# A nanobody against an FHA domain-containing protein

The site on this FHA domain-containing protein from Thermogemmatispora sp. mixes nonpolar side chains with polar and charged ones across strands and loops. Covering nonpolar surface is generally favorable, but each polar group buried along the way gives up water and needs a new partner. A binder has to balance these demands.

Target sequence: MHEQSTLIEAPAITEKAPSRQVPAQLVHLTTGEIFPLSRPEMIIGRRDPIRNLYPDISLADKMVGRRHACIRNRQGTFTIEDLHSRNRTRLNGNFLPPGQERSLKHGDILRFGNIEMRFELINGHQPSAQKKE

Starting nanobody (VHH) sequence: QVQLVESGGGLVQAGGSLRLSCAASESISSDYRIGWFRQAPGPEREFVATIIIANGKTYYRNSVKGRFTISRDNAKNTVYLQMNNMKPEDTAVYYCAAVSILGSTGPGNMDYWGQGTQVTVSS

Computed backbone of the complex, before any changes:
């Protein structure tokens, strides 16, 4: 970013002002789809258009509840909570107690029903992009 | 405004290789992902691969890992998809697409799409 004194133009930006990096994301381990964790609270679940339910991260799987889990960003520390889902949430193979937050670390594997996703921090703490693909 | 133009599609024998290019008409912000989707006959475009322009980090659909490689040349505003050991199931129209890093890589979230290029893998 340059000196303020010369660049005072209105940011008539139909495009978003860029500048902001997403601090973390989920990566769907089968499809490769990426879900940025761009808001302080992100609901993970199965979309249900009939009930007008649209979670922040929609997973297309019958074993995923409509409001299955929540990831929160607490000033750069991310947590996961199972929202009393029928098929529960696993963190690195272990079932989470429903309604209890657990901290997430880069590389953690989350399982929502039959869907596995990897939690990743983006800001330069990544050792490498992809190992084997 | 921004236009993405794919090239490099065509016919290839199973086991062969093909390289797709996606040229952007102007520089795309570094906080974007550029990548590839494909659509075989049927309703769904499926994610194939993406690269974050700022840091070069790459992500792949599991079924193409080890066979496909996405790369970038930021000076040329171009992203490449090298497709090796191709299989008949890779037959599809391949689309270049771009989205802000704030968006998911689902097909409904893309900010820009290319026109598509046909890739056909004969057995």
């Amino acid at each position: 970013m340059h000196e303020q004194s010369t660049l005072i133009e209105a940011p008539a930006i139909t495009e978003k002002a860029p500048s902001r990096q997403v601090p973390a994301q989920l990566v769907h381990l089968t499809t490769g789809e990426i879900f940025p964790l761009s808001r302080p609270e992100m609901i993970i679940g199965r979309r249900d258009p009939i009930r007008n339910l649209y979670p922040d991260i929609s997973l297309a799987d019958k074993m995923v509840g409509r409001r299955h889990a929540c990831i929160r960003n607490r000033q750069g520390t991310f947590t996961i909570e199972d929202l009393h889902s029928r098929n529960r949430t696993r963190l690195n193979g272990n079932f989470l107690p429903p309604g209890q937050e657990r901290s997430l670390k880069h590389g953690d594997i989350l399982r929502f029903g039959n869907i596995e996703m990897r939690f990743e921090l983006i800001n330069g703490h990544q050792p490498s992009a992809q190992k084997k693909e | 405004q921004v236009q993405l133009v794919e090239s490099g599609g065509g016919l290839v024998q199973a086991g062969g290789s093909l390289r797709l290019s996606c040229a952007a008409s102007e520089s795309i912000s570094s906080d974007y992902r550029i990548g590839w989707f494909r659509q075989a006959p049927g309703p769904e475009r499926e994610f194939v691969a993406t690269i974050i322009i700022a840091n070069g980090k790459t992500y792949y659909r599991n079924s193409v890992k080890g066979r496909f490689t996405i790369s970038r040349d930021n000076a040329k505003n171009t992203v490449y998809l090298q497709m090796n050991n191709m299989k008949p199931e890779d037959t599809a129209v391949y689309y270049c697409a771009a989205v802000s890093i704030l968006g998911s890589t689902g097909p409904g979230n893309m900010d820009y799409w290319g026109q598509g290029t046909q890739v056909t893998v004969s057995s």

All structures and binding outcomes here come from prediction, not measurement. Residues are numbered sequentially along each chain, not by an antibody scheme. Edits always refer to the binder, and each variant is built on and compared with the best design so far.

## The CDR loops over the target's strands

Problem. In the model, does Y59→T + L102→P tighten or loosen the complex?

Solution. It loosens the modelled complex greatly, leaving no reliable pose. Binder Y59, in CDR2, hydrogen-bonds to target Q25 and E120 and lies against V27, I34 and E120, while CDR3's L102 rests on target V22. Threonine lacks tyrosine's reach and proline constrains the backbone, so either could be responsible.

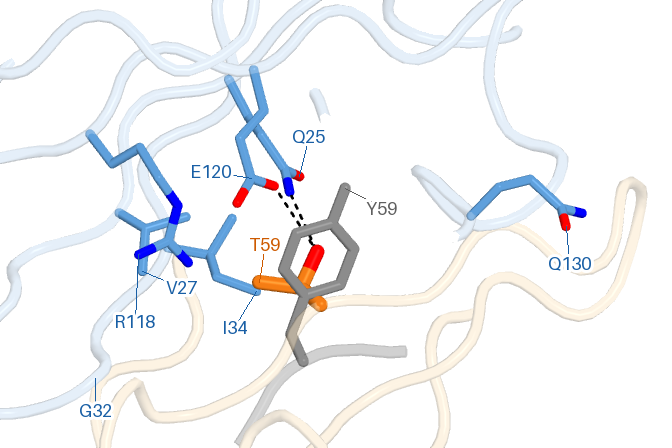
Y59→T near target Q25, V27, I34 and E120, with the old side chain gray, the new one orange and target residues blue. Throughout, dashed lines are the polar contacts of just the one model drawn; only those that persist from model to model count as bonds in the text.

Problem. If we introduce R33→N + G103→V, should we expect the binder to improve?

Solution. No, expect a steep decline, with no dependable placement on the target. In CDR1, R33 hydrogen-bonds to target Q25 and leans on I34, which asparagine may be too short to do. CDR3's G103 only grazes target P36, but a branched valine could restrict the loop.

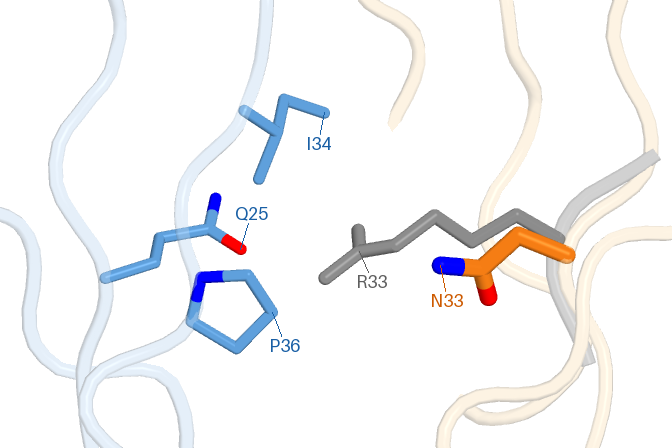
R33→N laid onto the earlier pose, beside target Q25, I34 and P36.

Problem. Does L102→G compromise predicted binding?

Solution. It doesn't; it strengthens predicted binding, and this variant becomes the best design so far. Leucine sat against target V22, whereas glycine only brushes V22 and P36. Lost contact does not explain a gain, but the pose shifts, so a more flexible CDR3 may settle better.

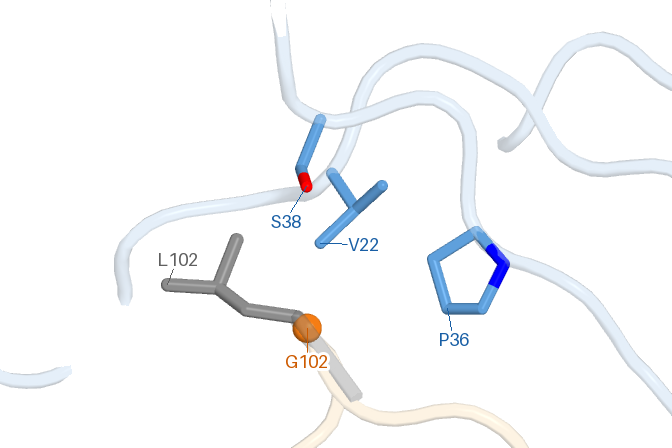
L102→G near target V22, P36 and S38.

Problem. Is the K57→Y + Y59→F variant predicted to bind the target worse?

Solution. Yes, far worse. In CDR2, K57 had no lasting contact, and its replacement lies against target I122, N123 and Q126. F59 still touches target Q25 and I34 but has no hydroxyl to bond with Q25 or E120. The pose moves, framework N62 loses its backbone hydrogen bond to target T30, and binder K65 approaches the like-charged target R118. The missing hydroxyl is a plausible cause, though the tyrosine at 57 may also pull the binder out of place.

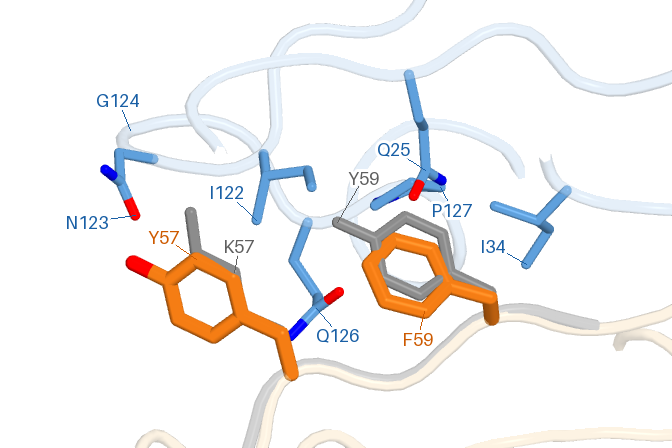
K57→Y + Y59→F, with the old binder laid onto the new pose, near target Q25, I34, I122, N123 and Q126.

Problem. Assume T105→N + G106→V is introduced. Is binding predicted to drop?

Solution. Yes, it is predicted to drop sharply, and no trustworthy pose emerges. In CDR3, T105 pairs backbone to backbone with target I34, makes a further hydrogen bond to that backbone and presses against the residue. The G106 backbone bonds to target E33. Such bonds need precise geometry, which either edit could disturb.

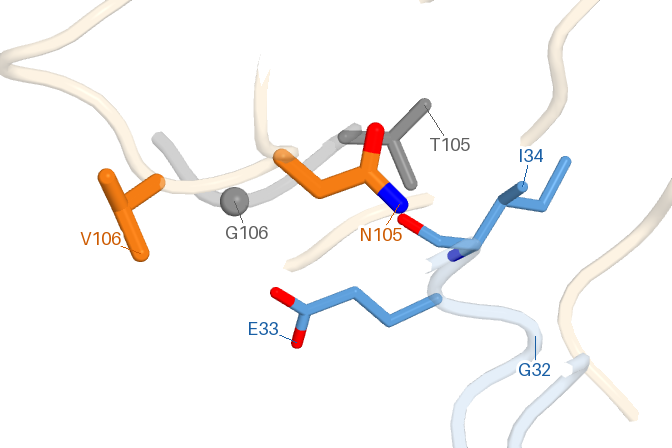
T105→N + G106→V laid onto the earlier pose, along target G32, E33 and I34.

## Around target Q25 and E120

Problem. Does R33→Y + Y59→W tighten or loosen the modelled complex?

Solution. Neither; it is about unchanged, and the edits are not kept. Although the pose shifts, Y33 takes over arginine's hydrogen bond to target Q25 and its contact with I34. W59 still covers target V27, I34 and E120 and bonds to E120, though not to Q25. Both replacements are large and can donate a hydrogen bond, which probably lets them stand in.

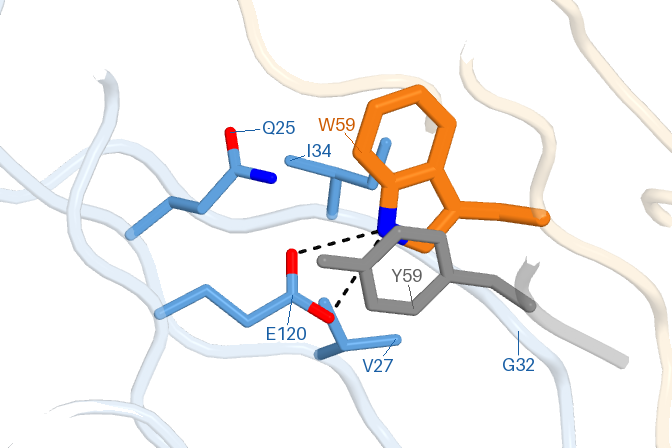
Y59→W among target Q25, V27, I34 and E120.

Problem. With R33→F + Y59→A, should we expect an improvement?

Solution. No, expect a large decline; the binder finds no convincing pose. Phenylalanine cannot make R33's hydrogen bond to target Q25, and alanine offers neither Y59's ring against V27 and I34 nor its bonds to Q25 and E120. Compared with the previous variant, this suggests that bulk, hydrogen bonding or both matter here.

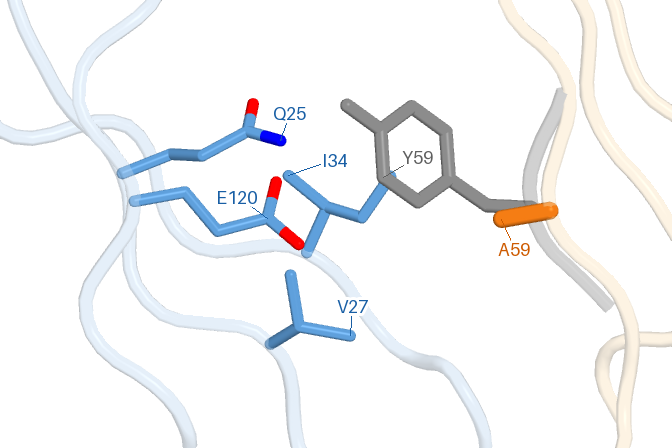
Y59→A laid onto the earlier pose, facing target Q25, V27, I34 and E120.

Problem. Does K57→R + G106→R compromise binding in the model?

Solution. It doesn't; modelled binding strengthens, and both edits join the best design so far. Where K57 had no stable partner, R57 forms a salt bridge with target E120 and hydrogen-bonds to the backbone of I122 and H125. In the shifted pose, R106 trades glycine's backbone bond to target E33 for contact with F35 and a bond to the S58 backbone. Arginine's length and multiple donors seem to suit both edges of the site, but the credit cannot be divided.

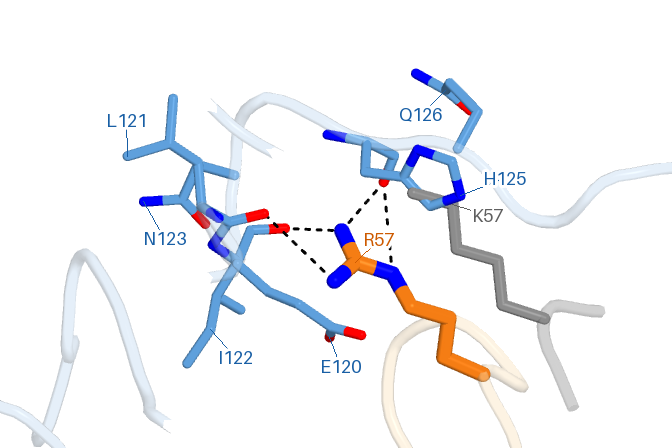
K57→R near target E120, I122 and H125.

Problem. Is the R33→K + N55→D variant expected to bind worse?

Solution. Yes, much worse, with no credible pose. Lysine retains R33's charge but lacks the broad guanidinium group of the residue that met target Q25 and I34. CDR2's N55 only skimmed target I122, and aspartate adds a negative charge there. Keeping a positive charge at 33 is not enough to protect this pair of edits.

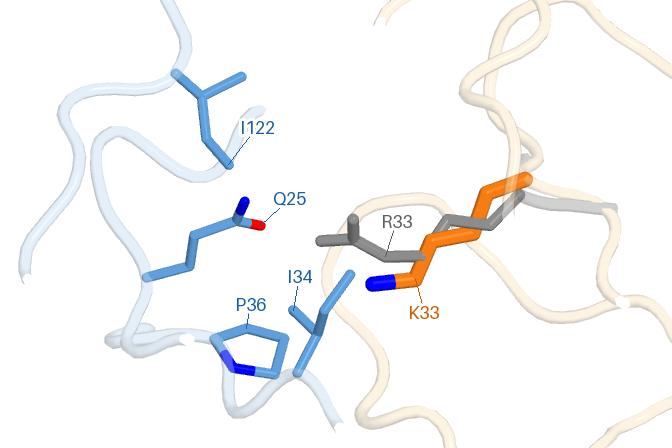
R33→K laid onto the earlier pose, near target Q25, I34, P36 and I122.

## CDR1, CDR3 and the target's N-terminal loop

Problem. Suppose we make D31→G + Y32→R. Is binding predicted to fall?

Solution. Yes, it is predicted to fall. CDR1's D31 had only a glancing contact with target R20, which glycine loses, and position 32 has no persistent contact as either tyrosine or arginine. The pose shifts, but contacts explain little. Altered loop shape or a more positive charge near target R20 could contribute.

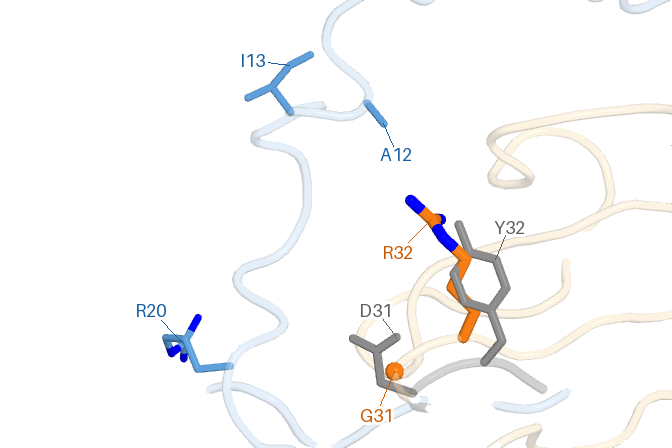
D31→G + Y32→R near target A12, I13 and R20.

Problem. In the model, does R33→N + G103→K make the complex tighter or looser?

Solution. It makes the modelled complex looser. The pose moves, and N33 keeps neither the bond to target Q25 nor the contact with I34. K103 merely grazes target P36, as glycine did. The visible loss is at 33, consistent with asparagine being too short, although that edit is not tested alone.

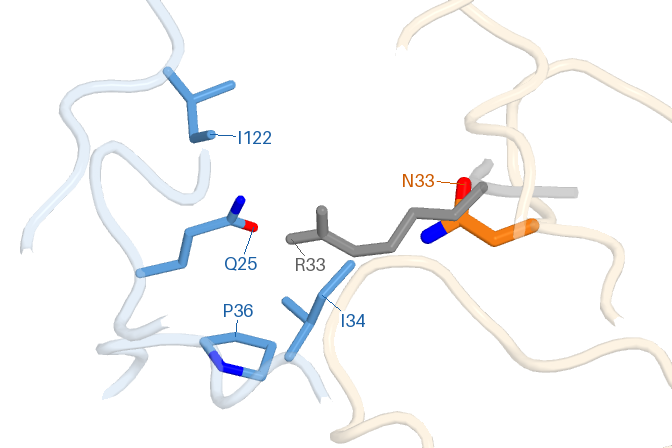
R33→N opposite target Q25, I34 and P36.

Problem. If we introduce R33→Y + Y112→L, is an improvement expected?

Solution. No, expect a large decline. Y33 preserves the bond to target Q25 and the contact with I34, and CDR3 position 112 has no regular target contact before or after. As the pose shifts, binder S104 leaves target F35 and bonds to the I34 backbone. Since Y33 was tolerated alongside W59, Y112 may help support CDR3, but the surrounding design also differs, so this is uncertain.

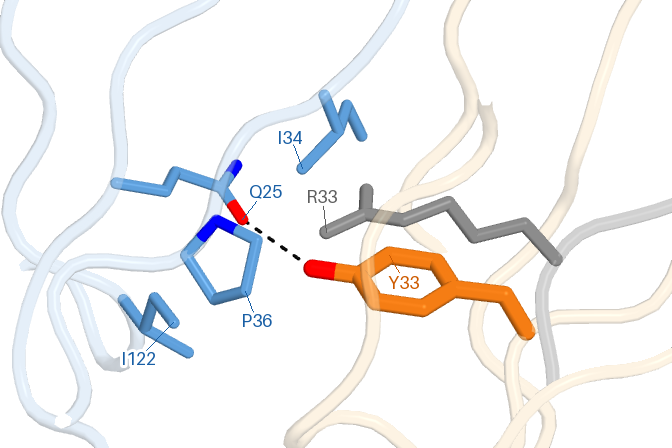
R33→Y beside target Q25, I34 and P36.

Problem. Does G103→R compromise predicted binding?

Solution. No, predicted binding is intact at about the same level, and the edit is not kept. Glycine grazed target P36; arginine grazes E15, K16 and P36, while binder I101 gains contact with target I122. Position 103 apparently has room for a long side chain but little use for it, which makes R33→N the likelier cause of the decline with R33→N + G103→K.

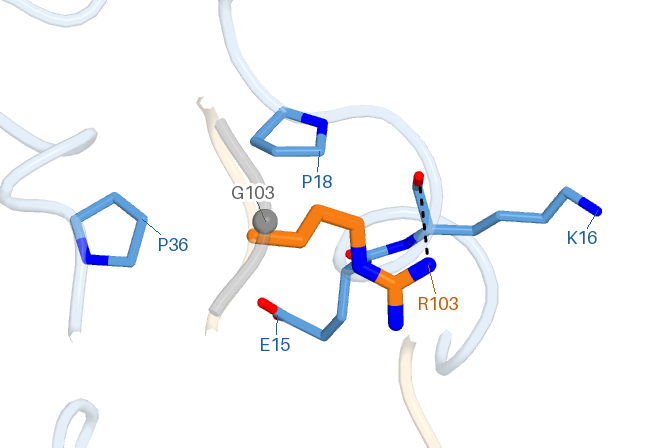
G103→R near target E15, K16 and P36.

Problem. Is the D31→E + S104→G variant going to bind worse, according to the model?

Solution. Yes, far worse in the model, which cannot place it reliably. D31 only brushed target R20, and glutamate preserves its charge. CDR3's S104 rested on target F35, and glycine removes that side chain while freeing the backbone next to T105. This makes S104→G the likelier cause, though it is not isolated.

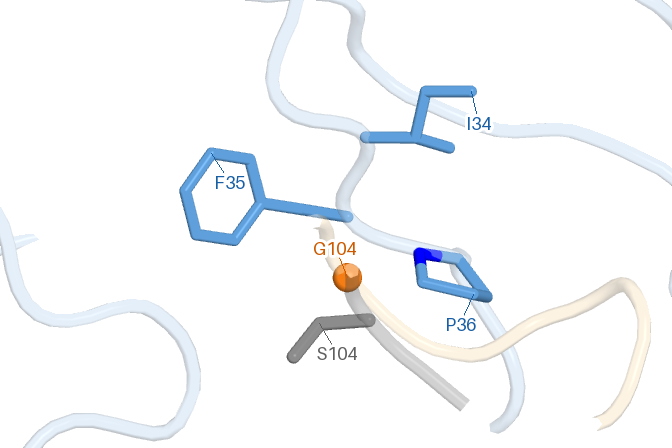
S104→G laid onto the earlier pose, beside target I34, F35 and P36.

## CDR2 and the loops flanking the strands

Problem. Assume I52→L + G102→Q is introduced. Is binding predicted to drop?

Solution. No, it is predicted to rise, and both edits enter the best design so far. CDR2 position 52 makes no sustained target contact with either side chain. Q102 lies against target R20 and V22, where glycine only skimmed V22 and P36, and the shifted pose brings binder I101 onto V22. Glutamine may suit this partly polar edge better than the original leucine while covering more than glycine, but an indirect effect of L52 remains possible.

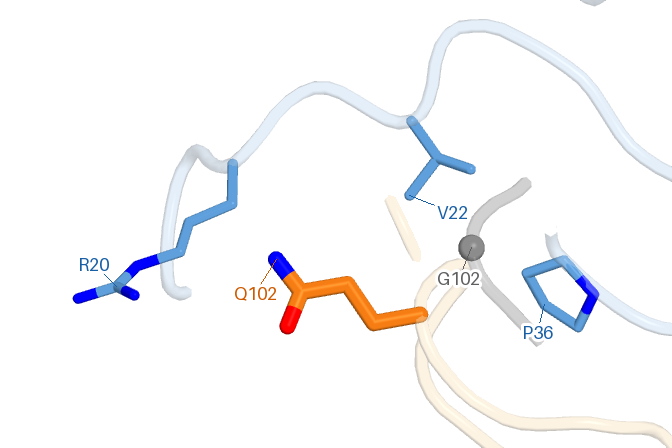
G102→Q near target R20, V22 and P36.

Problem. Does I28→S + Y59→L tighten or loosen the predicted complex?

Solution. It loosens the predicted complex greatly. CDR1 position 28 holds no steady contact before or after. L59 still covers target V27 and I34 but loses the hydrogen bonds to Q25 and E120. The pose shifts, and R57 regains a salt bridge to target E120 that had lapsed, without rescuing the variant. As with F59, nonpolar contact alone appears insufficient.

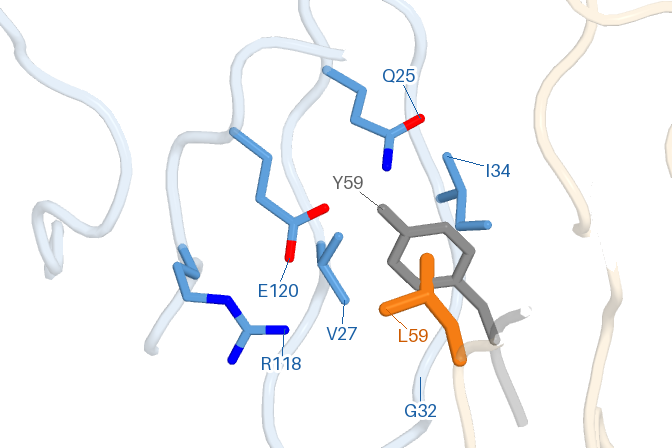
Y59→L facing target Q25, V27, I34 and E120.

## What this target wants from a binder

The best design overall carries I52→L + K57→R + L102→Q + G106→R relative to the start, with position 102 changing by way of glycine. It is predicted to bind far better than the starting nanobody, and its interface is modelled with confidence.

Final sequence: QVQLVESGGGLVQAGGSLRLSCAASESISSDYRIGWFRQAPGPEREFVATILIANGRTYYRNSVKGRFTISRDNAKNTVYLQMNNMKPEDTAVYYCAAVSIQGSTRPGNMDYWGQGTQVTVSS

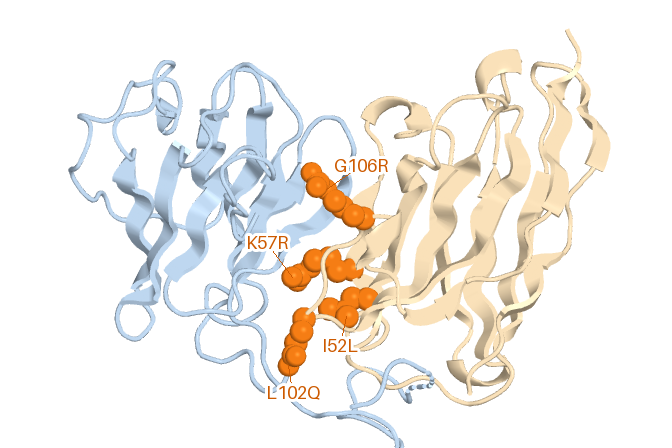
The whole final complex, with the target pale blue, the binder pale orange and side chains that differ from the start as orange spheres.

At the center, the predictions favor large side chains that both cover nonpolar surface and donate hydrogen bonds. Binder Y59 lies over target V27 and I34 and bonds to Q25 and E120, while R33 meets Q25 and I34. Tryptophan at 59 with tyrosine at 33 is tolerated. Every variant with a small or purely nonpolar residue at 59, or with asparagine, lysine or phenylalanine at 33, fares worse, though each carries a second edit.

Along the target's strand, the predictions favor keeping binder S104 against F35 and T105 paired with the I34 backbone. The framework extends this contact, with F47 on target G32 and E33, R61 on T31 and N62 bonded to the T30 backbone.

At the edges, they favor long polar side chains. In the final model, binder R57 bonds to the target I122 backbone, and R106 forms a salt bridge with E33, rests on F35 and bonds to the S58 backbone. Q102 covers target R20 and V22, beside I101 on V22 and I122. Arginine at 103 brings no clear predicted gain.

The predictions argue against trading the central hydrogen bonds for nonpolar contact alone, or disturbing the CDR3 segment that follows the target's strand. They also suggest caution with binder Y32 and Y112, which have no steady target contact but may help hold the loops in shape.